# Design review: an antibody Fv against a four-helix bundle protein

The target was a four-helix bundle protein from an Acidobacteriota bacterium, possibly one domain of the full protein.

Target sequence: MSESIVLTKAIKFALRIVALYRYLTDEKKEFVMSKQILLSGAFIAKHVNAALHARSREAFASEMYVALQKALETQLWLLLLNEAKFISNEQHQSMKDDCVEMIKLTSSISKTSHQNE

Starting Fv: VH: EVQLVESGGGLVQPGGSLRLSCAASGFTFSDYYMNWVRQAPGKGLEWVGEIKSENDNYTTHYAESVKGRFTISRDDSKNSLYLQMNSLKTEDTAVYYCARILQPYLHFLLPPGQDDPWGQGTTVTVSS VL: DIVMTQTPLSLSVTPGQPASISCKSSQSLVRNSGLTYLNWVLQKPGQSPQRLIYEVSNRSSGVPDRFSGSGSGTDFTLKISRVEAEDVGVYYCMQLYGDPTFGQGTKLEIK

The site was mostly helical and spanned two stretches, R16 to K28 and K85 to M95, with nonpolar surface at A19, L20 and Y23 amid many charged and polar residues. Binder residues carry H: for the heavy chain or L: for the light, and target residues have no prefix. Numbering is sequential along each chain.

All structures and binding outcomes here were computed, not measured. Each trial modified the template, meaning the best design up to that point.

## Trial 1

The change was S to N at position L:33 in CDR-L1, where serine lay against R22 and made a backbone hydrogen bond to it. This was predicted to hurt binding. The variant could not be placed reliably on the target, leaving the cause unclear.

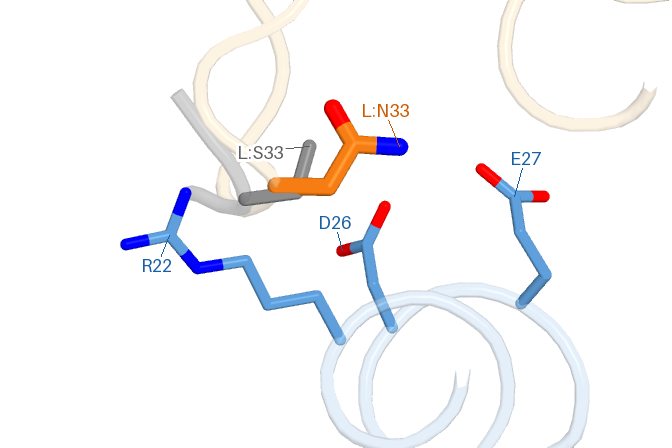
S to N at position L:33, with the old side chain gray, the new one orange and target residues R22, D26 and E27 blue. These views use one predicted model apiece and draw its polar contacts as dashes; only those that persist from model to model count as bonds in the text.

## Trial 2

L to I at position H:109 altered a CDR-H3 residue that rested on A19, L20 and Y23 and made a backbone hydrogen bond to R16. The variant was expected to bind about as strongly and was not kept. Isoleucine preserved those contacts and also reached Q91 and M95, suggesting that either aliphatic shape suited this patch.

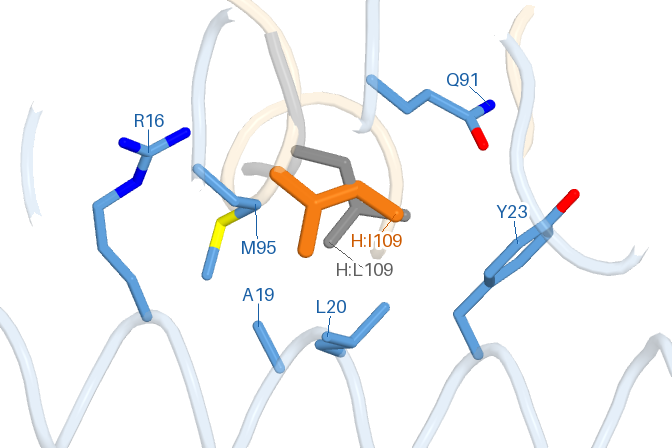
L to I at position H:109, with R16, A19, L20, Y23, Q91 and M95.

## Trial 3

N to V at position L:32 replaced a residue with no consistent target contact. The modelled interface was plausibly less stable. No dependable bound arrangement emerged; a nonpolar, beta-branched residue may have suited the loop poorly.

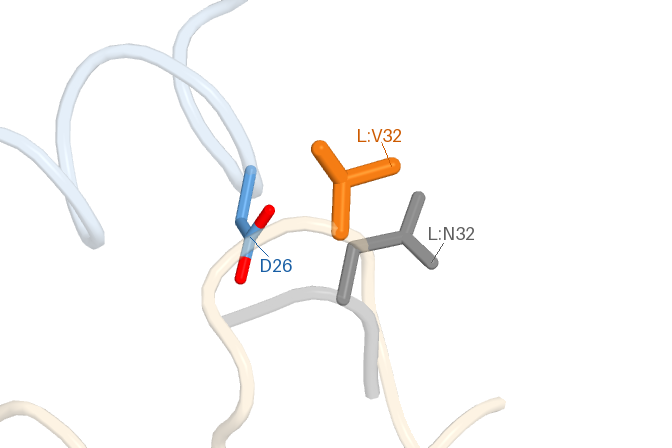
N to V at position L:32, with D26.

## Trial 4

The same asparagine was changed from N to S at position L:32. By prediction, this neither helped nor hurt binding, and the template stood. Serine only grazed D26, so one small polar residue apparently could substitute for another.

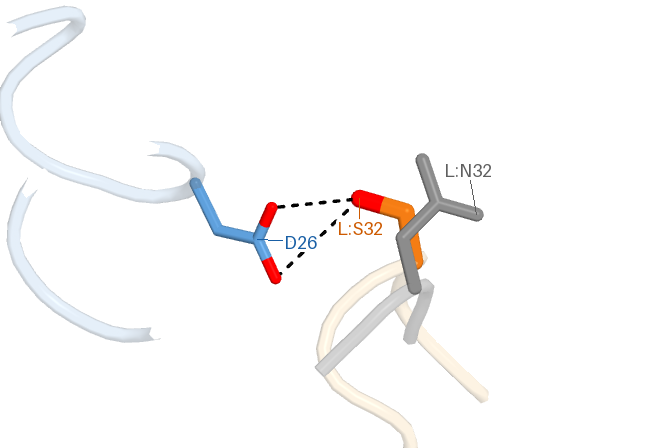
N to S at position L:32, with D26.

## Trial 5

Y to W at position H:105 was paired with N to S at position L:32. The tyrosine had leaned on Y23 and E27, while the asparagine had no steady partner. The variant was predicted to bind less strongly, and its placement was uncertain. Since serine alone had been neutral, the tryptophan or the combination was probably unfavorable in this template.

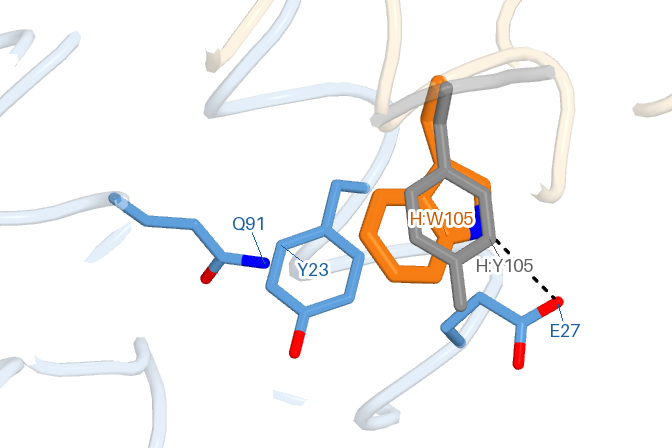
Y to W at position H:105, with Y23, E27 and Q91.

## Trial 6

Y to E at position H:33 replaced a CDR-H1 ring that just brushed K28. The computed interface was plausibly less stable. An acid might have paired with that lysine, but no reliable complex formed in the model. The ring may have supported the neighboring loops.

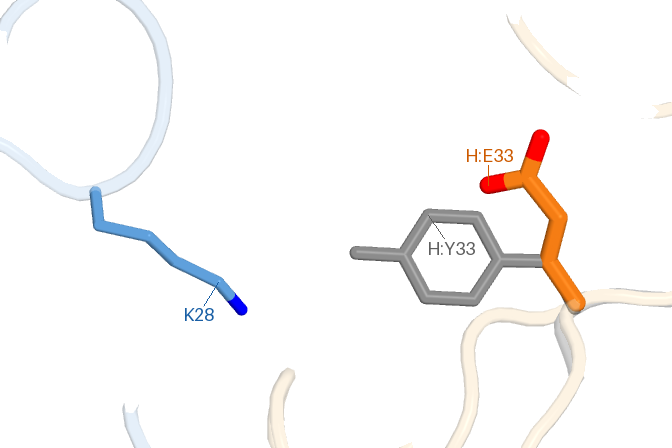
Y to E at position H:33, with K28.

## Trial 7

Y to W at position H:33, near K28, accompanied Y to E at position H:105, which had contacted Y23 and E27. Together they hurt predicted binding. The bound geometry was unresolved. Trading a ring for an acid beside E27 could have been costly, but neither change was isolated.

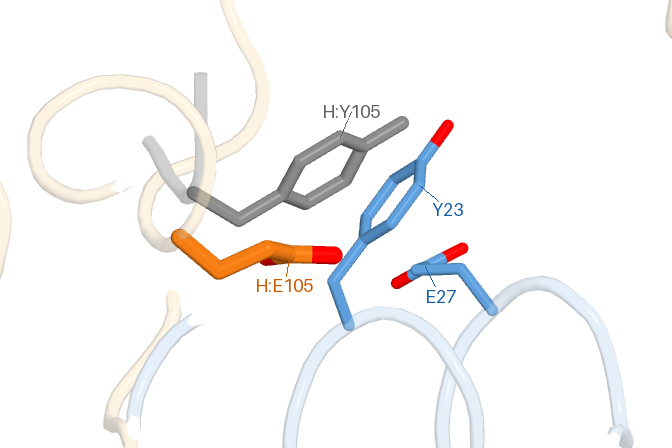
Y to E at position H:105, with Y23 and E27.

## Trial 8

Y to F at position H:32 removed the hydroxyl from a tyrosine that lay against E90 and hydrogen-bonded to it. The variant was expected to bind less strongly, and it had no trustworthy placement. Because phenylalanine retained the ring, the missing hydrogen bond was the likely cause.

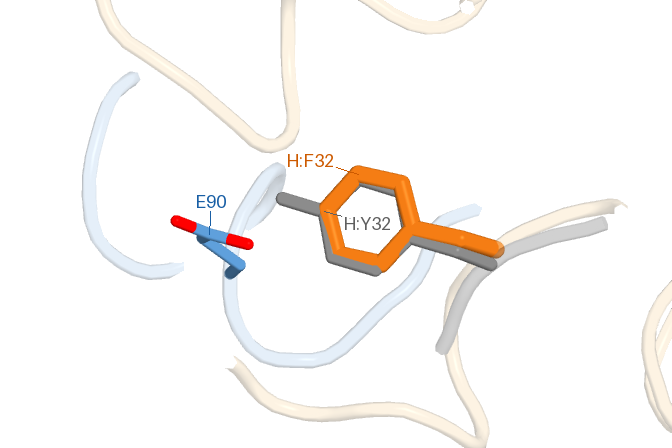
Y to F at position H:32, overlaid on the template's pose, with E90.

## Trial 9

Y to Q at position H:32 came with R to F at position L:31. The old residues had made a hydrogen bond to E90 and a salt bridge with E27, respectively. The predicted interface was plausibly less stable. New contacts could not be assigned, and disturbing the partner of either acid could have been responsible.

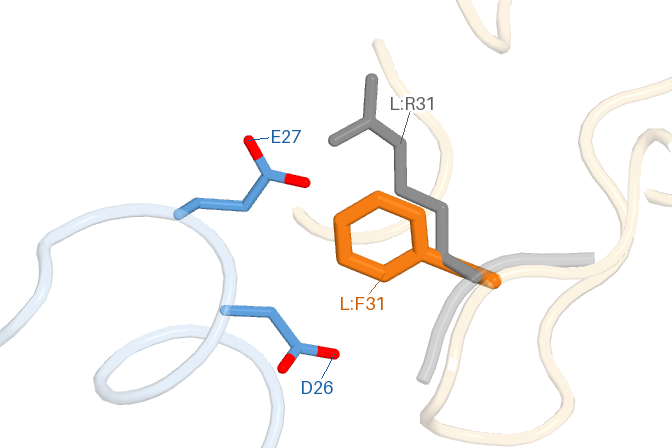
R to F at position L:31, overlaid on the template's pose, with D26 and E27.

## Trial 10

D to Q at position H:56 was combined with L to E at position H:110. The CDR-H2 aspartate had formed a salt bridge with K28, and the leucine had rested against E90 and Q91. The pair hurt computed binding and gave no convincing complex. Losing the bridge, placing an acid near E90, or both may have contributed.

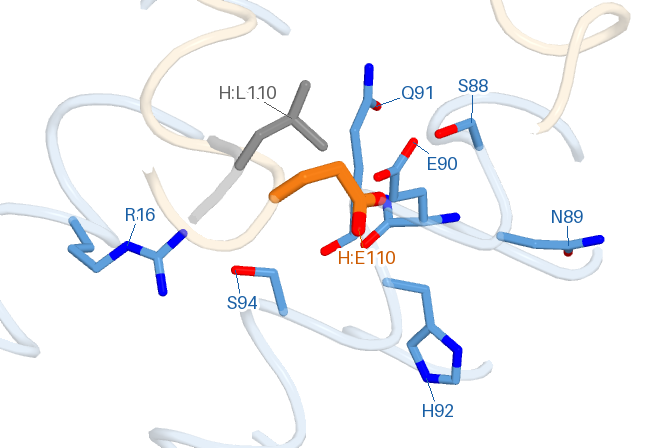
L to E at position H:110, overlaid on the template's pose, with R16, E90, Q91 and nearby residues.

## Trial 11

P to A at position H:111 replaced the CDR-H3 proline that contacted S94. The variant was predicted to bind less strongly. Its position on the target was uncertain; proline's restricted backbone may have helped hold the loop in shape.

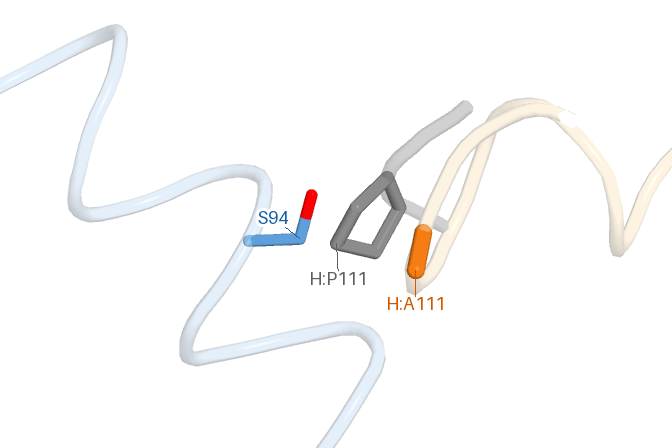
P to A at position H:111, overlaid on the template's pose, with S94.

## Trial 12

L to E at position H:106 replaced a CDR-H3 leucine that lay against Q91. The modelled interface was plausibly far more stable, and this variant became the template. Glutamate itself scarcely reached Q91, but H:T28 in CDR-H1 now met E90, hydrogen-bonding through both backbone and side chain. The benefit therefore seemed indirect, perhaps because removing the leucine let the heavy chain settle differently.

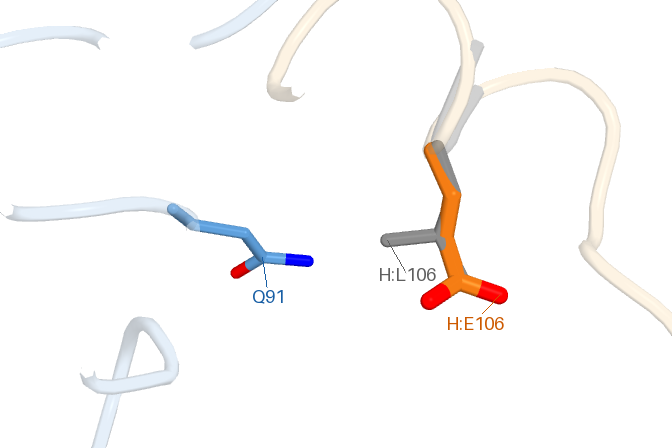
L to E at position H:106, with Q91.

## Trial 13

S to Y at position L:33 altered a serine that now contacted D26 while keeping its backbone hydrogen bond to R22. The variant was expected to bind about as strongly and was not adopted. Tyrosine retained that bond and lay along Y21 and R22. With room for a ring here, size alone seemed unlikely to explain the asparagine result in trial 1.

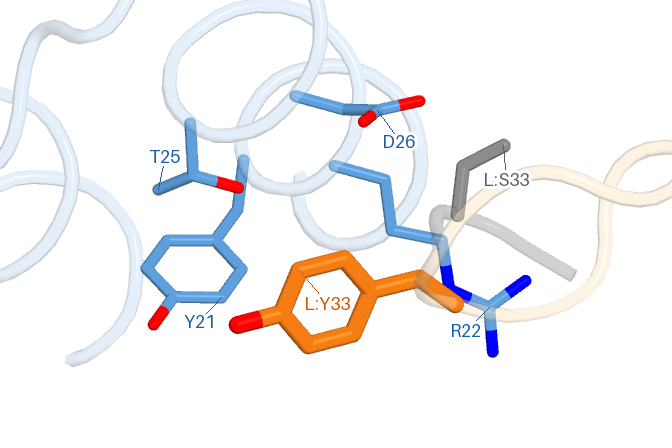
S to Y at position L:33, with Y21, R22, T25 and D26.

## Trial 14

L to P at position H:110 was paired with N to K at position L:32. The leucine had contacted E90 and Q91, and the asparagine had skimmed D26. The computed interface was plausibly less stable.

The binder shifted, bringing proline to R16 and lysine to T25 and F31. E27 gained a hydrogen bond from H:Y33 and a salt bridge with H:K52, but H:T28 lost E90. That loss may have outweighed the gains, though neither change could be singled out.

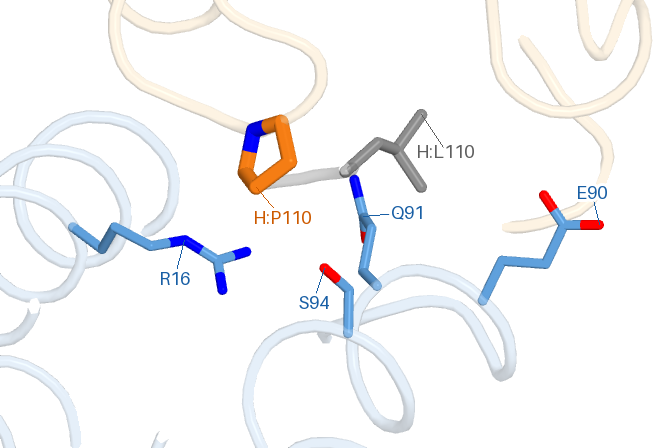
L to P at position H:110, with R16, E90, Q91 and S94.

## Trial 15

Y to K at position H:32 joined S to Y at position L:33, replacing hydrogen-bond partners of E90 and R22, respectively. The variant was predicted to bind less strongly. Lysine formed a salt bridge with E90 and L:Y33 repeated its trial 13 contacts, but H:T28 let go of E90. As L:Y33 alone had been neutral, lysine was the likelier cause, perhaps by disrupting the hydrogen bonds around that acid.

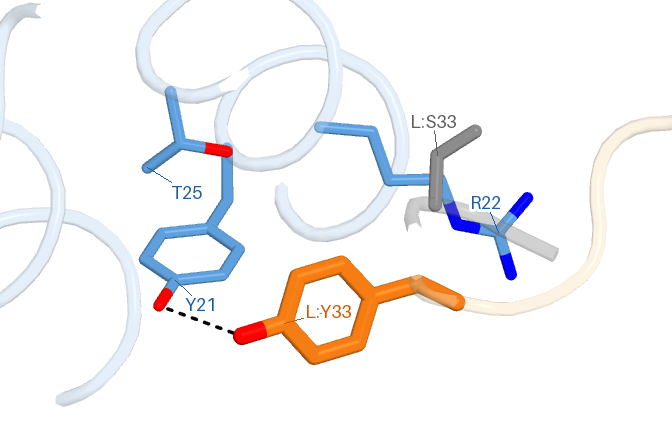
S to Y at position L:33, with the template overlaid on the variant's pose, beside Y21, R22 and T25.

## Trial 16

R to G at position L:31 replaced the arginine that formed a salt bridge with E27. This hurt predicted binding. Glycine made no lasting contact, so the lost charge pair probably mattered, possibly along with added loop flexibility.

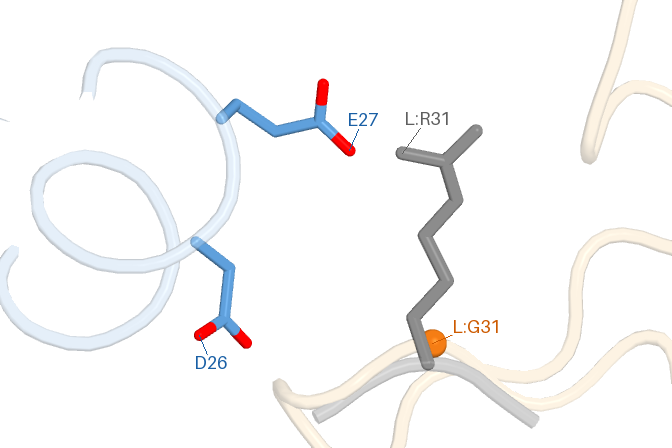
R to G at position L:31, with D26 and E27.

## Trial 17

Y to W at position H:105 was combined with G to W at position L:34. The tyrosine had contacted Y23 and E27, while the glycine had no regular partner. The modelled interface was plausibly far more stable, and both changes were kept.

H:W105 retained the tyrosine's partners, and L:W34 covered A19 and R22. L:N32 also gained a backbone hydrogen bond to R22 and a hydrogen bond to D26. An indole can cover both alanine's methyl group and arginine's long side chain, which may have seated CDR-L1 more closely. Neither tryptophan was tried alone, and H:W105 had fared differently in trial 5, so the credit belonged to the pair.

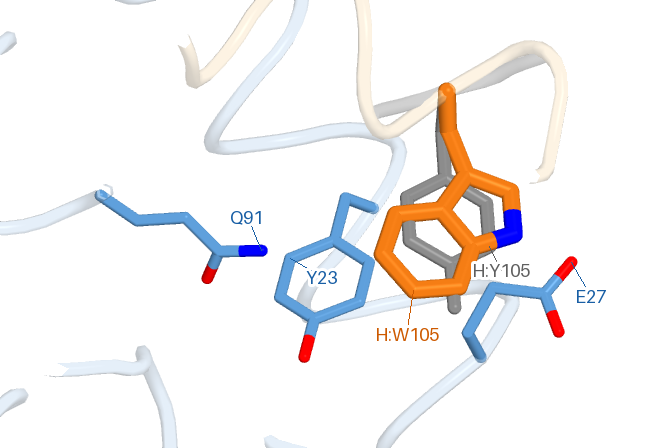
Y to W at position H:105, with Y23, E27 and Q91.

## The resulting design and the target's preferences

The trial 17 variant was the best overall, with predicted binding far better than at the start. It carried Y to W at position H:105, L to E at position H:106 and G to W at position L:34.

Final Fv: VH: EVQLVESGGGLVQPGGSLRLSCAASGFTFSDYYMNWVRQAPGKGLEWVGEIKSENDNYTTHYAESVKGRFTISRDDSKNSLYLQMNSLKTEDTAVYYCARILQPWEHFLLPPGQDDPWGQGTTVTVSS VL: DIVMTQTPLSLSVTPGQPASISCKSSQSLVRNSWLTYLNWVLQKPGQSPQRLIYEVSNRSSGVPDRFSGSGSGTDFTLKISRVEAEDVGVYYCMQLYGDPTFGQGTKLEIK

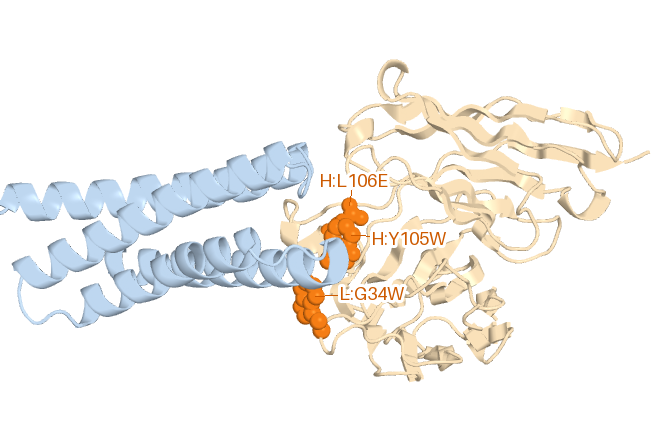
The whole final complex, with the target pale blue, the binder pale orange and side chains that differ from the start as orange spheres.

The predictions favored a nonpolar center with polar anchors around it. In CDR-H3, that meant an aromatic ring at H:105 against Y23 and E27, leucine or isoleucine at H:109 against L20 and Y23, and backbone hydrogen bonds from H:F108 and H:L109 to R16. They preferred glutamate to leucine at H:106 and retained H:L110 and H:P111 along the helix bearing E90 to S94.

Around that center, they favored hydroxyl-bearing H:T28 and H:Y32 at E90, the salt bridges from L:R31 to E27 and H:D56 to K28, a small polar residue at L:32, and tryptophan at L:34 together with H:W105.

They argued against removing the H:Y32 hydroxyl, the H:Y33 ring, H:P111 or the L:R31 side chain, and against valine at L:32 or asparagine at L:33. Lysine at H:32, glutamate at H:105, and glutamate or proline at H:110 also looked unfavorable, although that evidence came only from paired changes.